The target was CutA, a divalent-cation tolerance protein from Pseudomonadota. Its site ran from the face of a helix, across the loop that follows, to a patch of aromatic and acidic residues on nearby strands.

Target sequence: MESILIVTNLPDRERAMALAHRLIEERLAACVNVMADCTSVYHWQGKSETASEVPVLIKTLAQHYVRLEQLILSMHPYELPEIIAVPVTNGLPAYLRWIADETLVSDKK

The starting minibinder had two helices and an N-terminal tail: NRKAPSPEKADIILFVNQKFKPIFDKAFEVIDSLGFKDDDEKYEVERSVLDVINEERVKKIKELLDEYDAQ

Predicted complex (target, then binder):
Amino acid sequence: MESILIVTNLPDRERAMALAHRLIEERLAACVNVMADCTSVYHWQGKSETASEVPVLIKTLAQHYVRLEQLILSMHPYELPEIIAVPVTNGLPAYLRWIADETLVSDKK
Amino acid sequence: NRKAPSPEKADIILFVNQKFKPIFDKAFEVIDSLGFKDDDEKYEVERSVLDVINEERVKKIKELLDEYDAQ
């Protein structure tokens, strides 16, 4: 079982909190951090743009990535949302075990 | 990153994504019913099926956004 950290950026805190609650309710994530605002700088269609965004950090298992990606897409207002996964290469064993325990539960409503 | 769309464009994107949600839900239901014993094999099937559906979703979003920009 491989733990991953997924990063996505939402345009505002209301949408970020809604996503976080939904991910926990569906047992697709063990923990979601809704971070303080960040400033994103990037090129889009030939122009340099700057935007304020809310980073969302999601702790889950690699096997849940595709289902989690779909849930993010269903709630994300961007045409090309940032969704990337980073492998957790090491961690407190009890915490990594907790991630698995919270996301392998089948008692959904 | 993609430039944050106007509220009207965000509504279009979310509308399309919600119309596709039952299709994705059904795909996951079918895959779950197949009883894969190997998590890696199950994941590869999920990735493959969703990529096909996502291609159509992206096309529909672009189509509706292009129509919106043309008015």

Nothing was measured at the bench; every structure and outcome here was computed by a predictive model. Each trial modified the template, meaning the best design so far.

Trial 1 combined R2W, F28D and I61N, and scored below the starting template. In the binder's first helix, Phe28 had lain across the target's Val66, Arg67 and Gln70. Aspartate kept only Arg67, now through a salt bridge, while the tail's new tryptophan retained the old contacts and added target Glu79. Lost packing at position 28 may have been the cost, though no substitution was isolated.

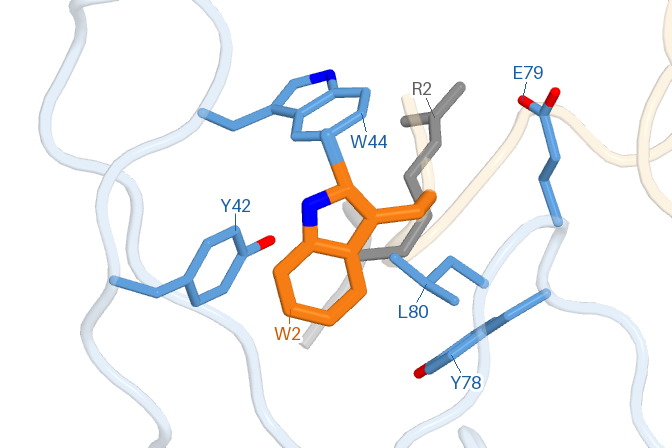
R2W, with the old side chain in gray, the new one in orange, and target residues including Trp44, Glu79 and Leu80 in blue. Here and below, any dashes link polar atoms that lie close in one sampled model; the text counts only contacts that most of the models share.

Trial 2, with R2K, F28V and N54H, scored about level with the template. The lysine let go of target Trp44 and Leu80, but valine still touched target Val66 and Arg67, and the histidine, on the second helix, hydrogen-bonded to target Glu69. Gains and losses may have cancelled.

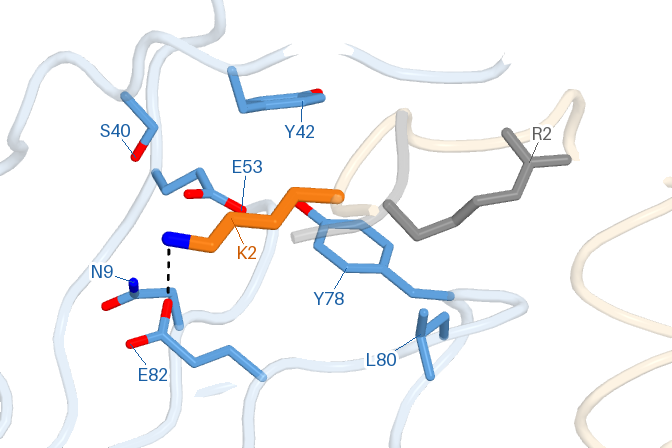
R2K near target Tyr42, Glu53, Tyr78 and Leu80.

Trial 3 introduced I13Y, L14F and E46K, and was predicted to bind far more weakly. Binder Ile13 and Leu14 had covered the target from Met75 to Glu79, and binder Glu46 had paired with target Arg67. The variant could not be placed reliably, so crowding by the rings and repulsion of the lysine were only possible explanations.

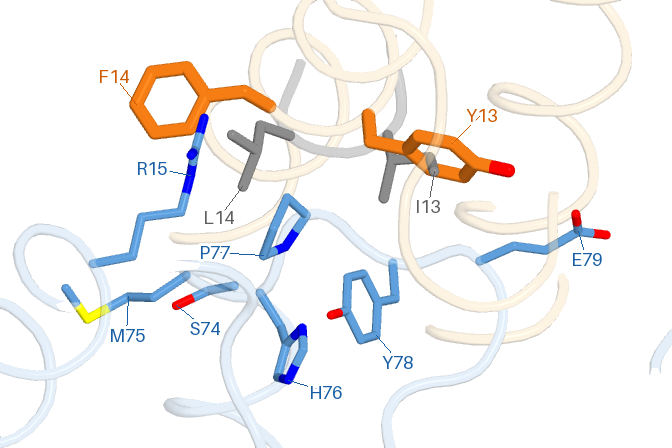
I13Y and L14F beside target Met75, His76, Pro77 and Tyr78.

In trial 4, L14I, F28E and N54T scored below the template. Isoleucine preserved leucine's contacts, but glutamate at binder position 28 lost target Val66 and Gln70, and binder Glu46 lost its salt bridge to target Arg67. Again, an acid seemed a poor replacement for a nonpolar side chain here.

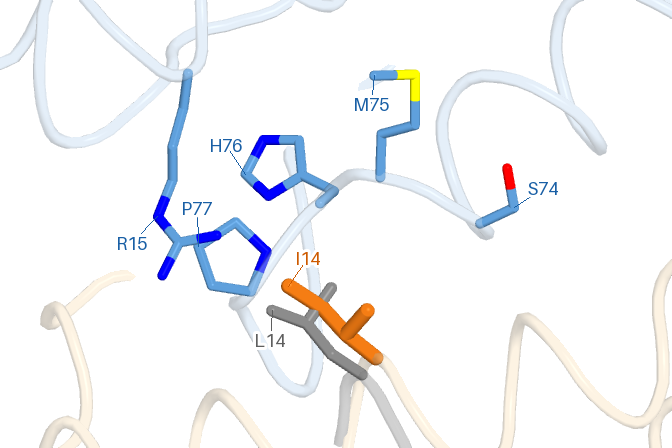
L14I beside target Met75, His76 and Pro77.

Trial 5 paired R2P with E44N and left predicted binding about the same. Proline kept contact with target Trp44 while giving up Leu80. Binder position 44 had no consistent contact with the target before or after.

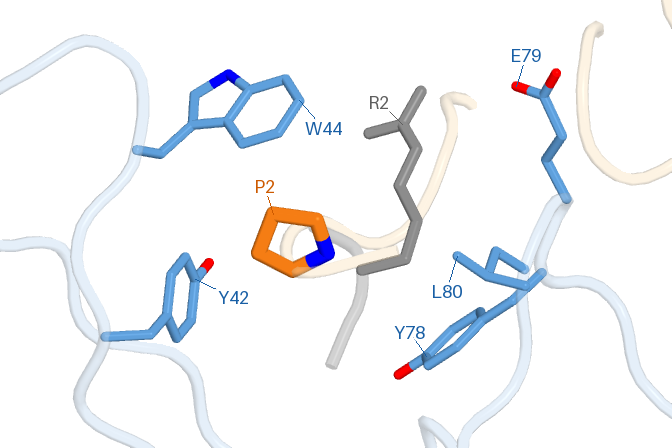
R2P near target Trp44 and Leu80.

Trial 6, carrying R2K, Y43L and E46R, was predicted to bind more weakly. Binder Tyr43 had rested on target Gln63, Tyr65 and Val66, and leucine held none of them. The salt bridges from binder Glu46 to target Arg67 and from binder Arg47 to target Glu69 also disappeared. The lysine's contacts with target Trp44 and Glu49 apparently could not make up for a loosened second helix.

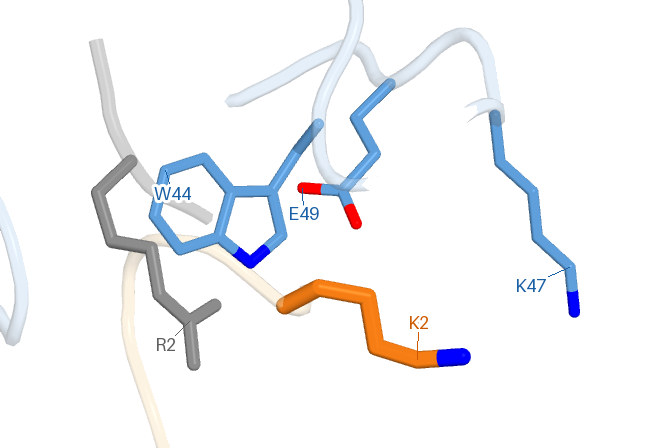
R2K near target Trp44, Lys47 and Glu49, with the old binder laid onto the new pose.

Trial 7 made E46L alone, and it scored below the template. Leucine still touched target Val66 but could not form glutamate's salt bridge with target Arg67, and neighbouring binder residues Tyr43 and Arg47 lost some packing. This suggested that the negative charge at position 46 mattered.

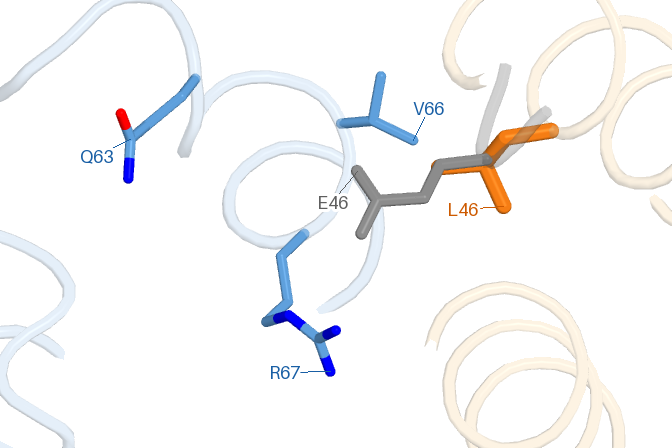
E46L beside target Gln63, Val66 and Arg67.

Trial 8, the substitution K3E, scored much like the template. In the binder's tail, Lys3 had lain against target Tyr42, Trp44 and Glu49. Glutamate kept the tryptophan contact and sat near the like charge of Glu49. The contacts did not explain why this was tolerated.

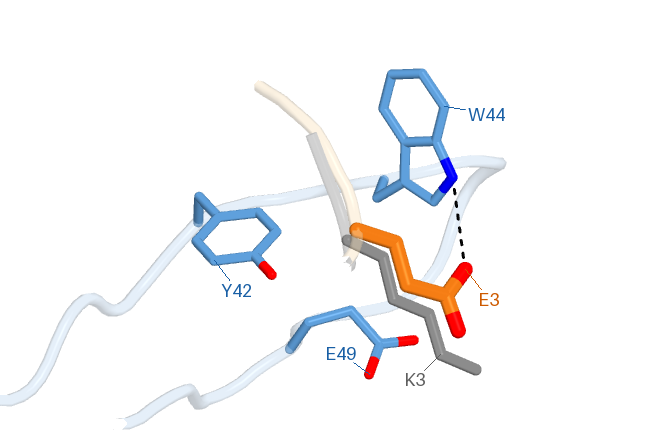
K3E beside target Tyr42, Trp44 and Glu49.

Trial 9, the substitution K3R, was predicted to bind more tightly and became the template. Arginine lay against target Tyr42, Trp44 and Tyr78, formed a salt bridge with Glu53 and hydrogen-bonded to the backbone of Leu80, while its own backbone bonded to target Glu49. Binder Arg2 also gained a hydrogen bond to the backbone of target Thr50. Arginine's flat, charged end can lie against rings and donate several hydrogen bonds, which probably suited this patch.

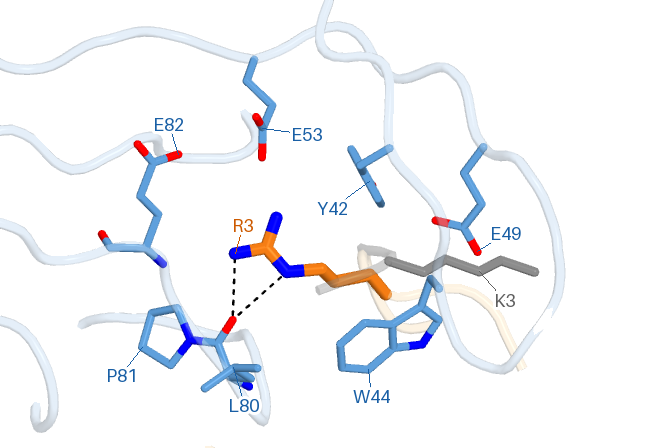
K3R among target Tyr42, Trp44, Glu49, Glu53 and Leu80.

Trial 10 combined A4Q and L50M and scored above the template, so both were carried forward. Binder Ala4 had touched only target Tyr78. Glutamine added packing against target Ala51 and hydrogen bonds to Tyr78 and the Ser52 backbone. Methionine, on the second helix, met target Val66 as leucine had. The glutamine looked the likelier contributor, but neither was tested alone.

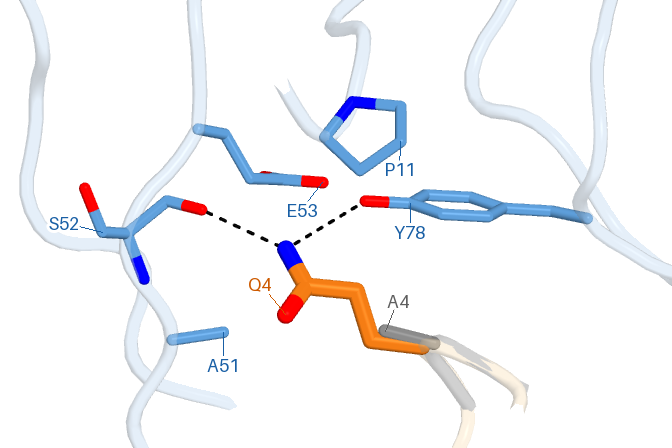
A4Q beside target Ala51, Ser52 and Tyr78.

With R2P, R3H and Q18K, trial 11 was predicted to bind more weakly. Histidine reached target Trp44 and Glu49 but lacked arginine's links to Tyr42, Glu53, Tyr78 and Leu80. Proline gave up the hydrogen bond to target Thr50, and the lysine gave up the one to target Ser74. Any of these losses could have contributed.

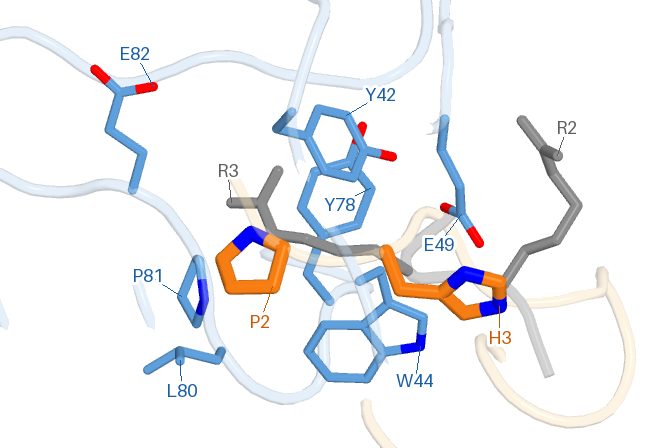
R3H and R2P near target Tyr42, Trp44, Glu49 and Leu80.

Trial 12 brought in N1L, R2E and A10Q, and scored below the template. Leucine gained a hold on target Trp44 and Glu79, and glutamine on target Pro77. However, glutamate lost binder Arg2's contacts with target Glu49 and Thr50, and binder Arg3 lost its hydrogen bonds to target Glu49 and Leu80 while gaining a salt bridge to Glu82. Arg3's fit seemed to depend on its neighbours.

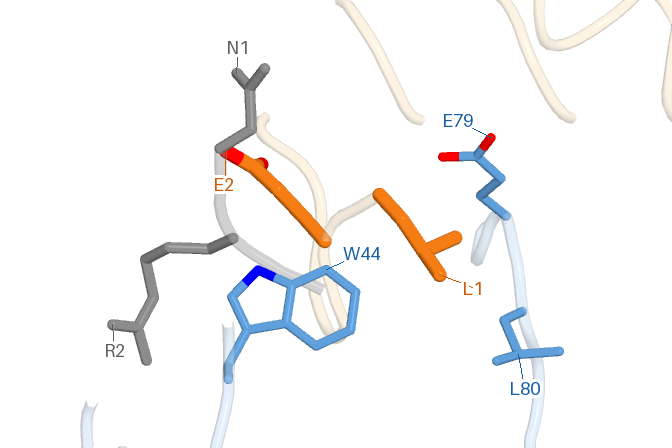
N1L and R2E near target Trp44, Glu79 and Leu80, with the old binder laid onto the new pose.

In trial 13, N1R with R3A was predicted to bind more weakly. Alanine still touched target Tyr42 and Trp44, but the polar links of position 3 vanished, as did binder Arg2's hold on target Glu49 and Thr50. The new arginine merely grazed Glu49, suggesting that placement mattered more than the tail's net charge.

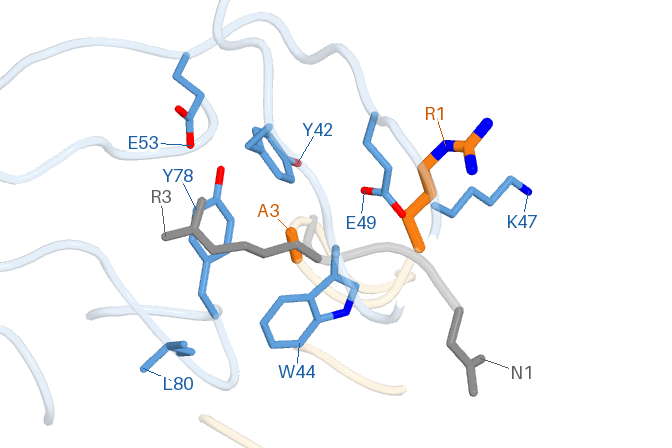
R3A and N1R near target Tyr42, Trp44, Glu49 and Glu53.

Trial 14 tried N1Q, which scored on a par with the template and was not kept. Like asparagine, glutamine at the binder's tip only brushed target Trp44, Gln45 and Glu49.

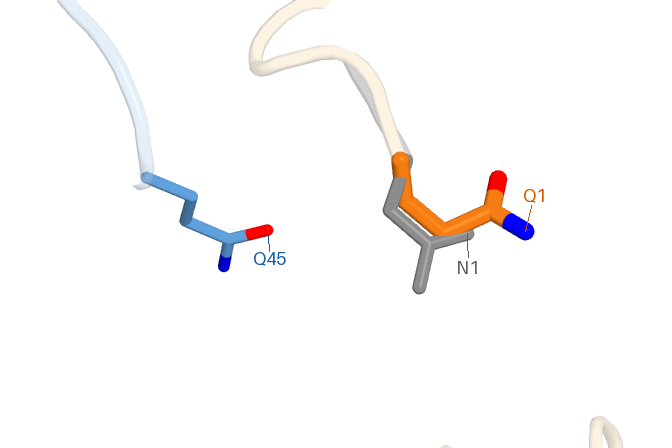
N1Q near target Gln45.

Trial 15, with R2P, R3F and K19E, scored below the template. Phenylalanine lay against target Trp44 and Leu80 and made a backbone-to-backbone hydrogen bond with Glu79, but the tail lost its bonds to target Glu49, Thr50, Ser52 and Glu53. Binder position 19 stayed off the interface. Ring packing apparently did not replace that polar network.

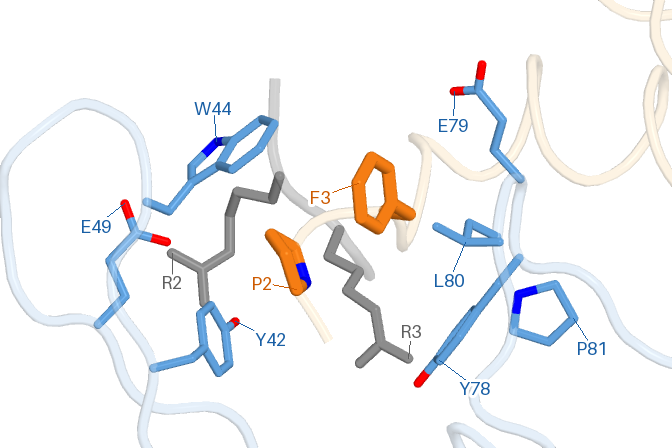
R3F and R2P near target Tyr42, Trp44, Glu79 and Leu80.

Trial 16, with N1Q, K9R and L14M, was predicted to bind more tightly, and all three entered the template. On the binder's first helix, Lys9 had made no lasting contact, whereas arginine formed a salt bridge with target Glu79. Methionine kept leucine's contacts with target Met75, His76 and Pro77, and binder Asn17 traded packing against target Leu73 for a hydrogen bond to the His76 backbone. Since N1Q alone had changed little, the gain probably came from one or both of the others.

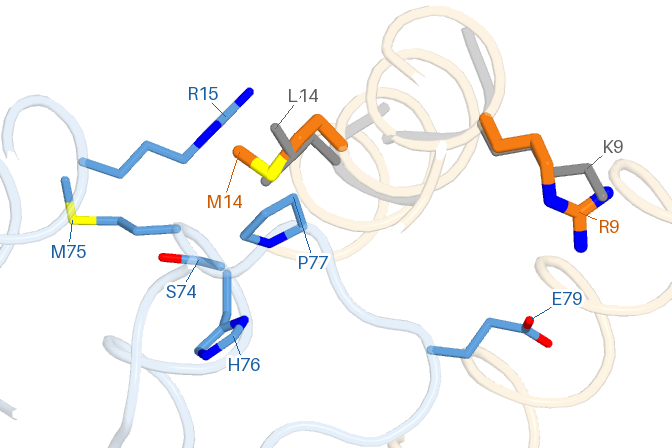
L14M and K9R beside target Met75, His76, Pro77 and Glu79.

Trial 17 paired N17E with E46P and scored far below the template. Binder Asn17 had hydrogen-bonded to the backbone of target Leu73 and His76. Glutamate, whose charged side chain cannot donate such bonds, only rested against the surface. Proline removed the salt bridge to target Arg67 and may also have distorted the binder's second helix.

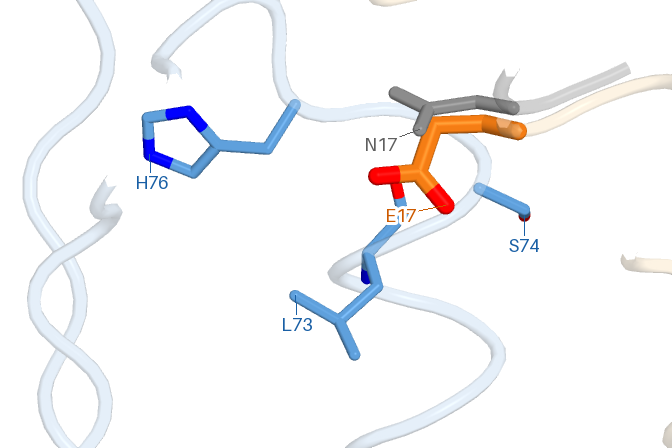
N17E beside target Leu73, Ser74 and His76.

In trial 18, R3M and F24T scored about the same as the template, which stayed in place. Methionine lost the salt bridge to target Glu53 but lay against Tyr42, Trp44, Tyr78 and Leu80 and kept the backbone hydrogen bond to Glu49. Threonine largely withdrew from target Gln70, which binder Asn54 now hydrogen-bonded. A long, flexible side chain at position 3 seemed able to serve even without a charge.

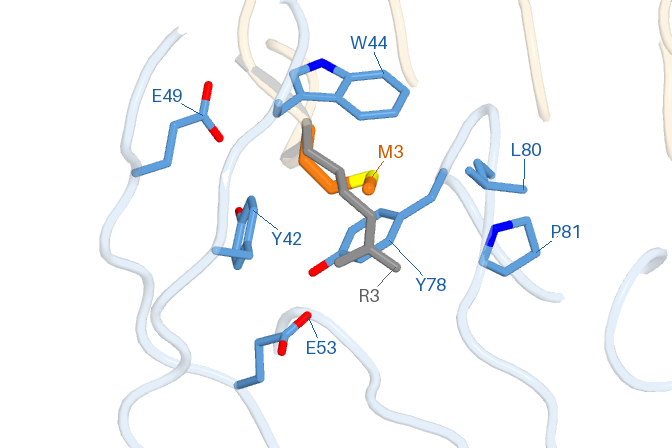
R3M among target Tyr42, Trp44, Glu49, Tyr78 and Leu80.

Trial 19 combined I13V, K42Y and I61L, and was predicted to bind more weakly. Tyrosine replaced a like-charge approach to target Arg67 with a hydrogen bond, and leucine reached target Glu79. But the shorter valine lost Glu79, binder Asn17 shifted from target Ser74 and His76 toward Leu73, and binder Tyr43 left target Val66. These losses may have outweighed the gains.

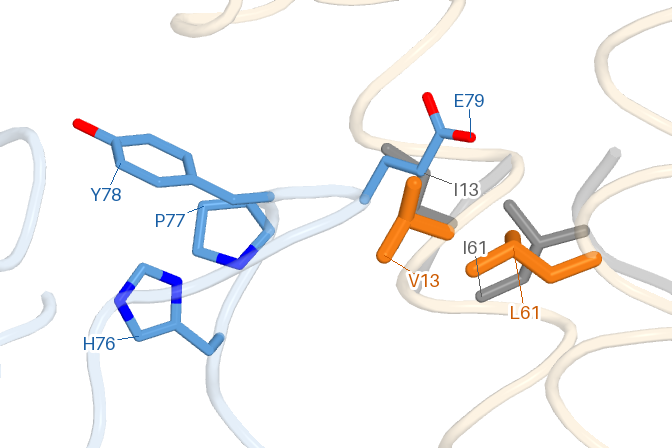
I13V and I61L near target Pro77, Tyr78 and Glu79.

The best design overall came from trial 16, carrying N1Q, K3R, A4Q, K9R, L14M and L50M. It scored far above the start, and its interface was predicted with confidence.

Final sequence: QRRQPSPERADIIMFVNQKFKPIFDKAFEVIDSLGFKDDDEKYEVERSVMDVINEERVKKIKELLDEYDAQ

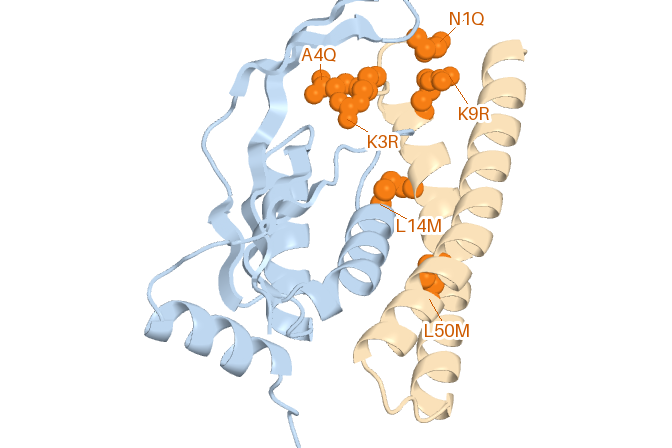
The whole final complex, with the target in pale blue, the binder in pale orange, and side chains that differ from the start as orange spheres.

So what did this target want? In the binder's tail, the predictions favored a long, flexible side chain at position 3, reaching target Tyr42, Trp44 and Tyr78. Arginine had the clearest support, and methionine was tolerated alongside another substitution. On either side, binder Arg2 and Gln4 supplied hydrogen bonds to the target's backbone.

Along the first helix, the favored design had arginine at 9 facing target Glu79, nonpolar, non-aromatic side chains at 13 and 14 around target Pro77, a hydrogen-bond donor at 17, and a nonpolar residue at 28 over target Val66 and Arg67. On the second helix, the predictions favored glutamate at 46 opposite target Arg67, with binder Tyr43 and Arg47 holding the same target helix.

The clearest thing to avoid was replacing binder Glu46, since every design that did so scored lower. Acids at binder positions 2, 17 or 28, rings at 13 and 14, and alanine or a ring at 3 also went with weaker predicted binding, although those were only ever tried together with other substitutions.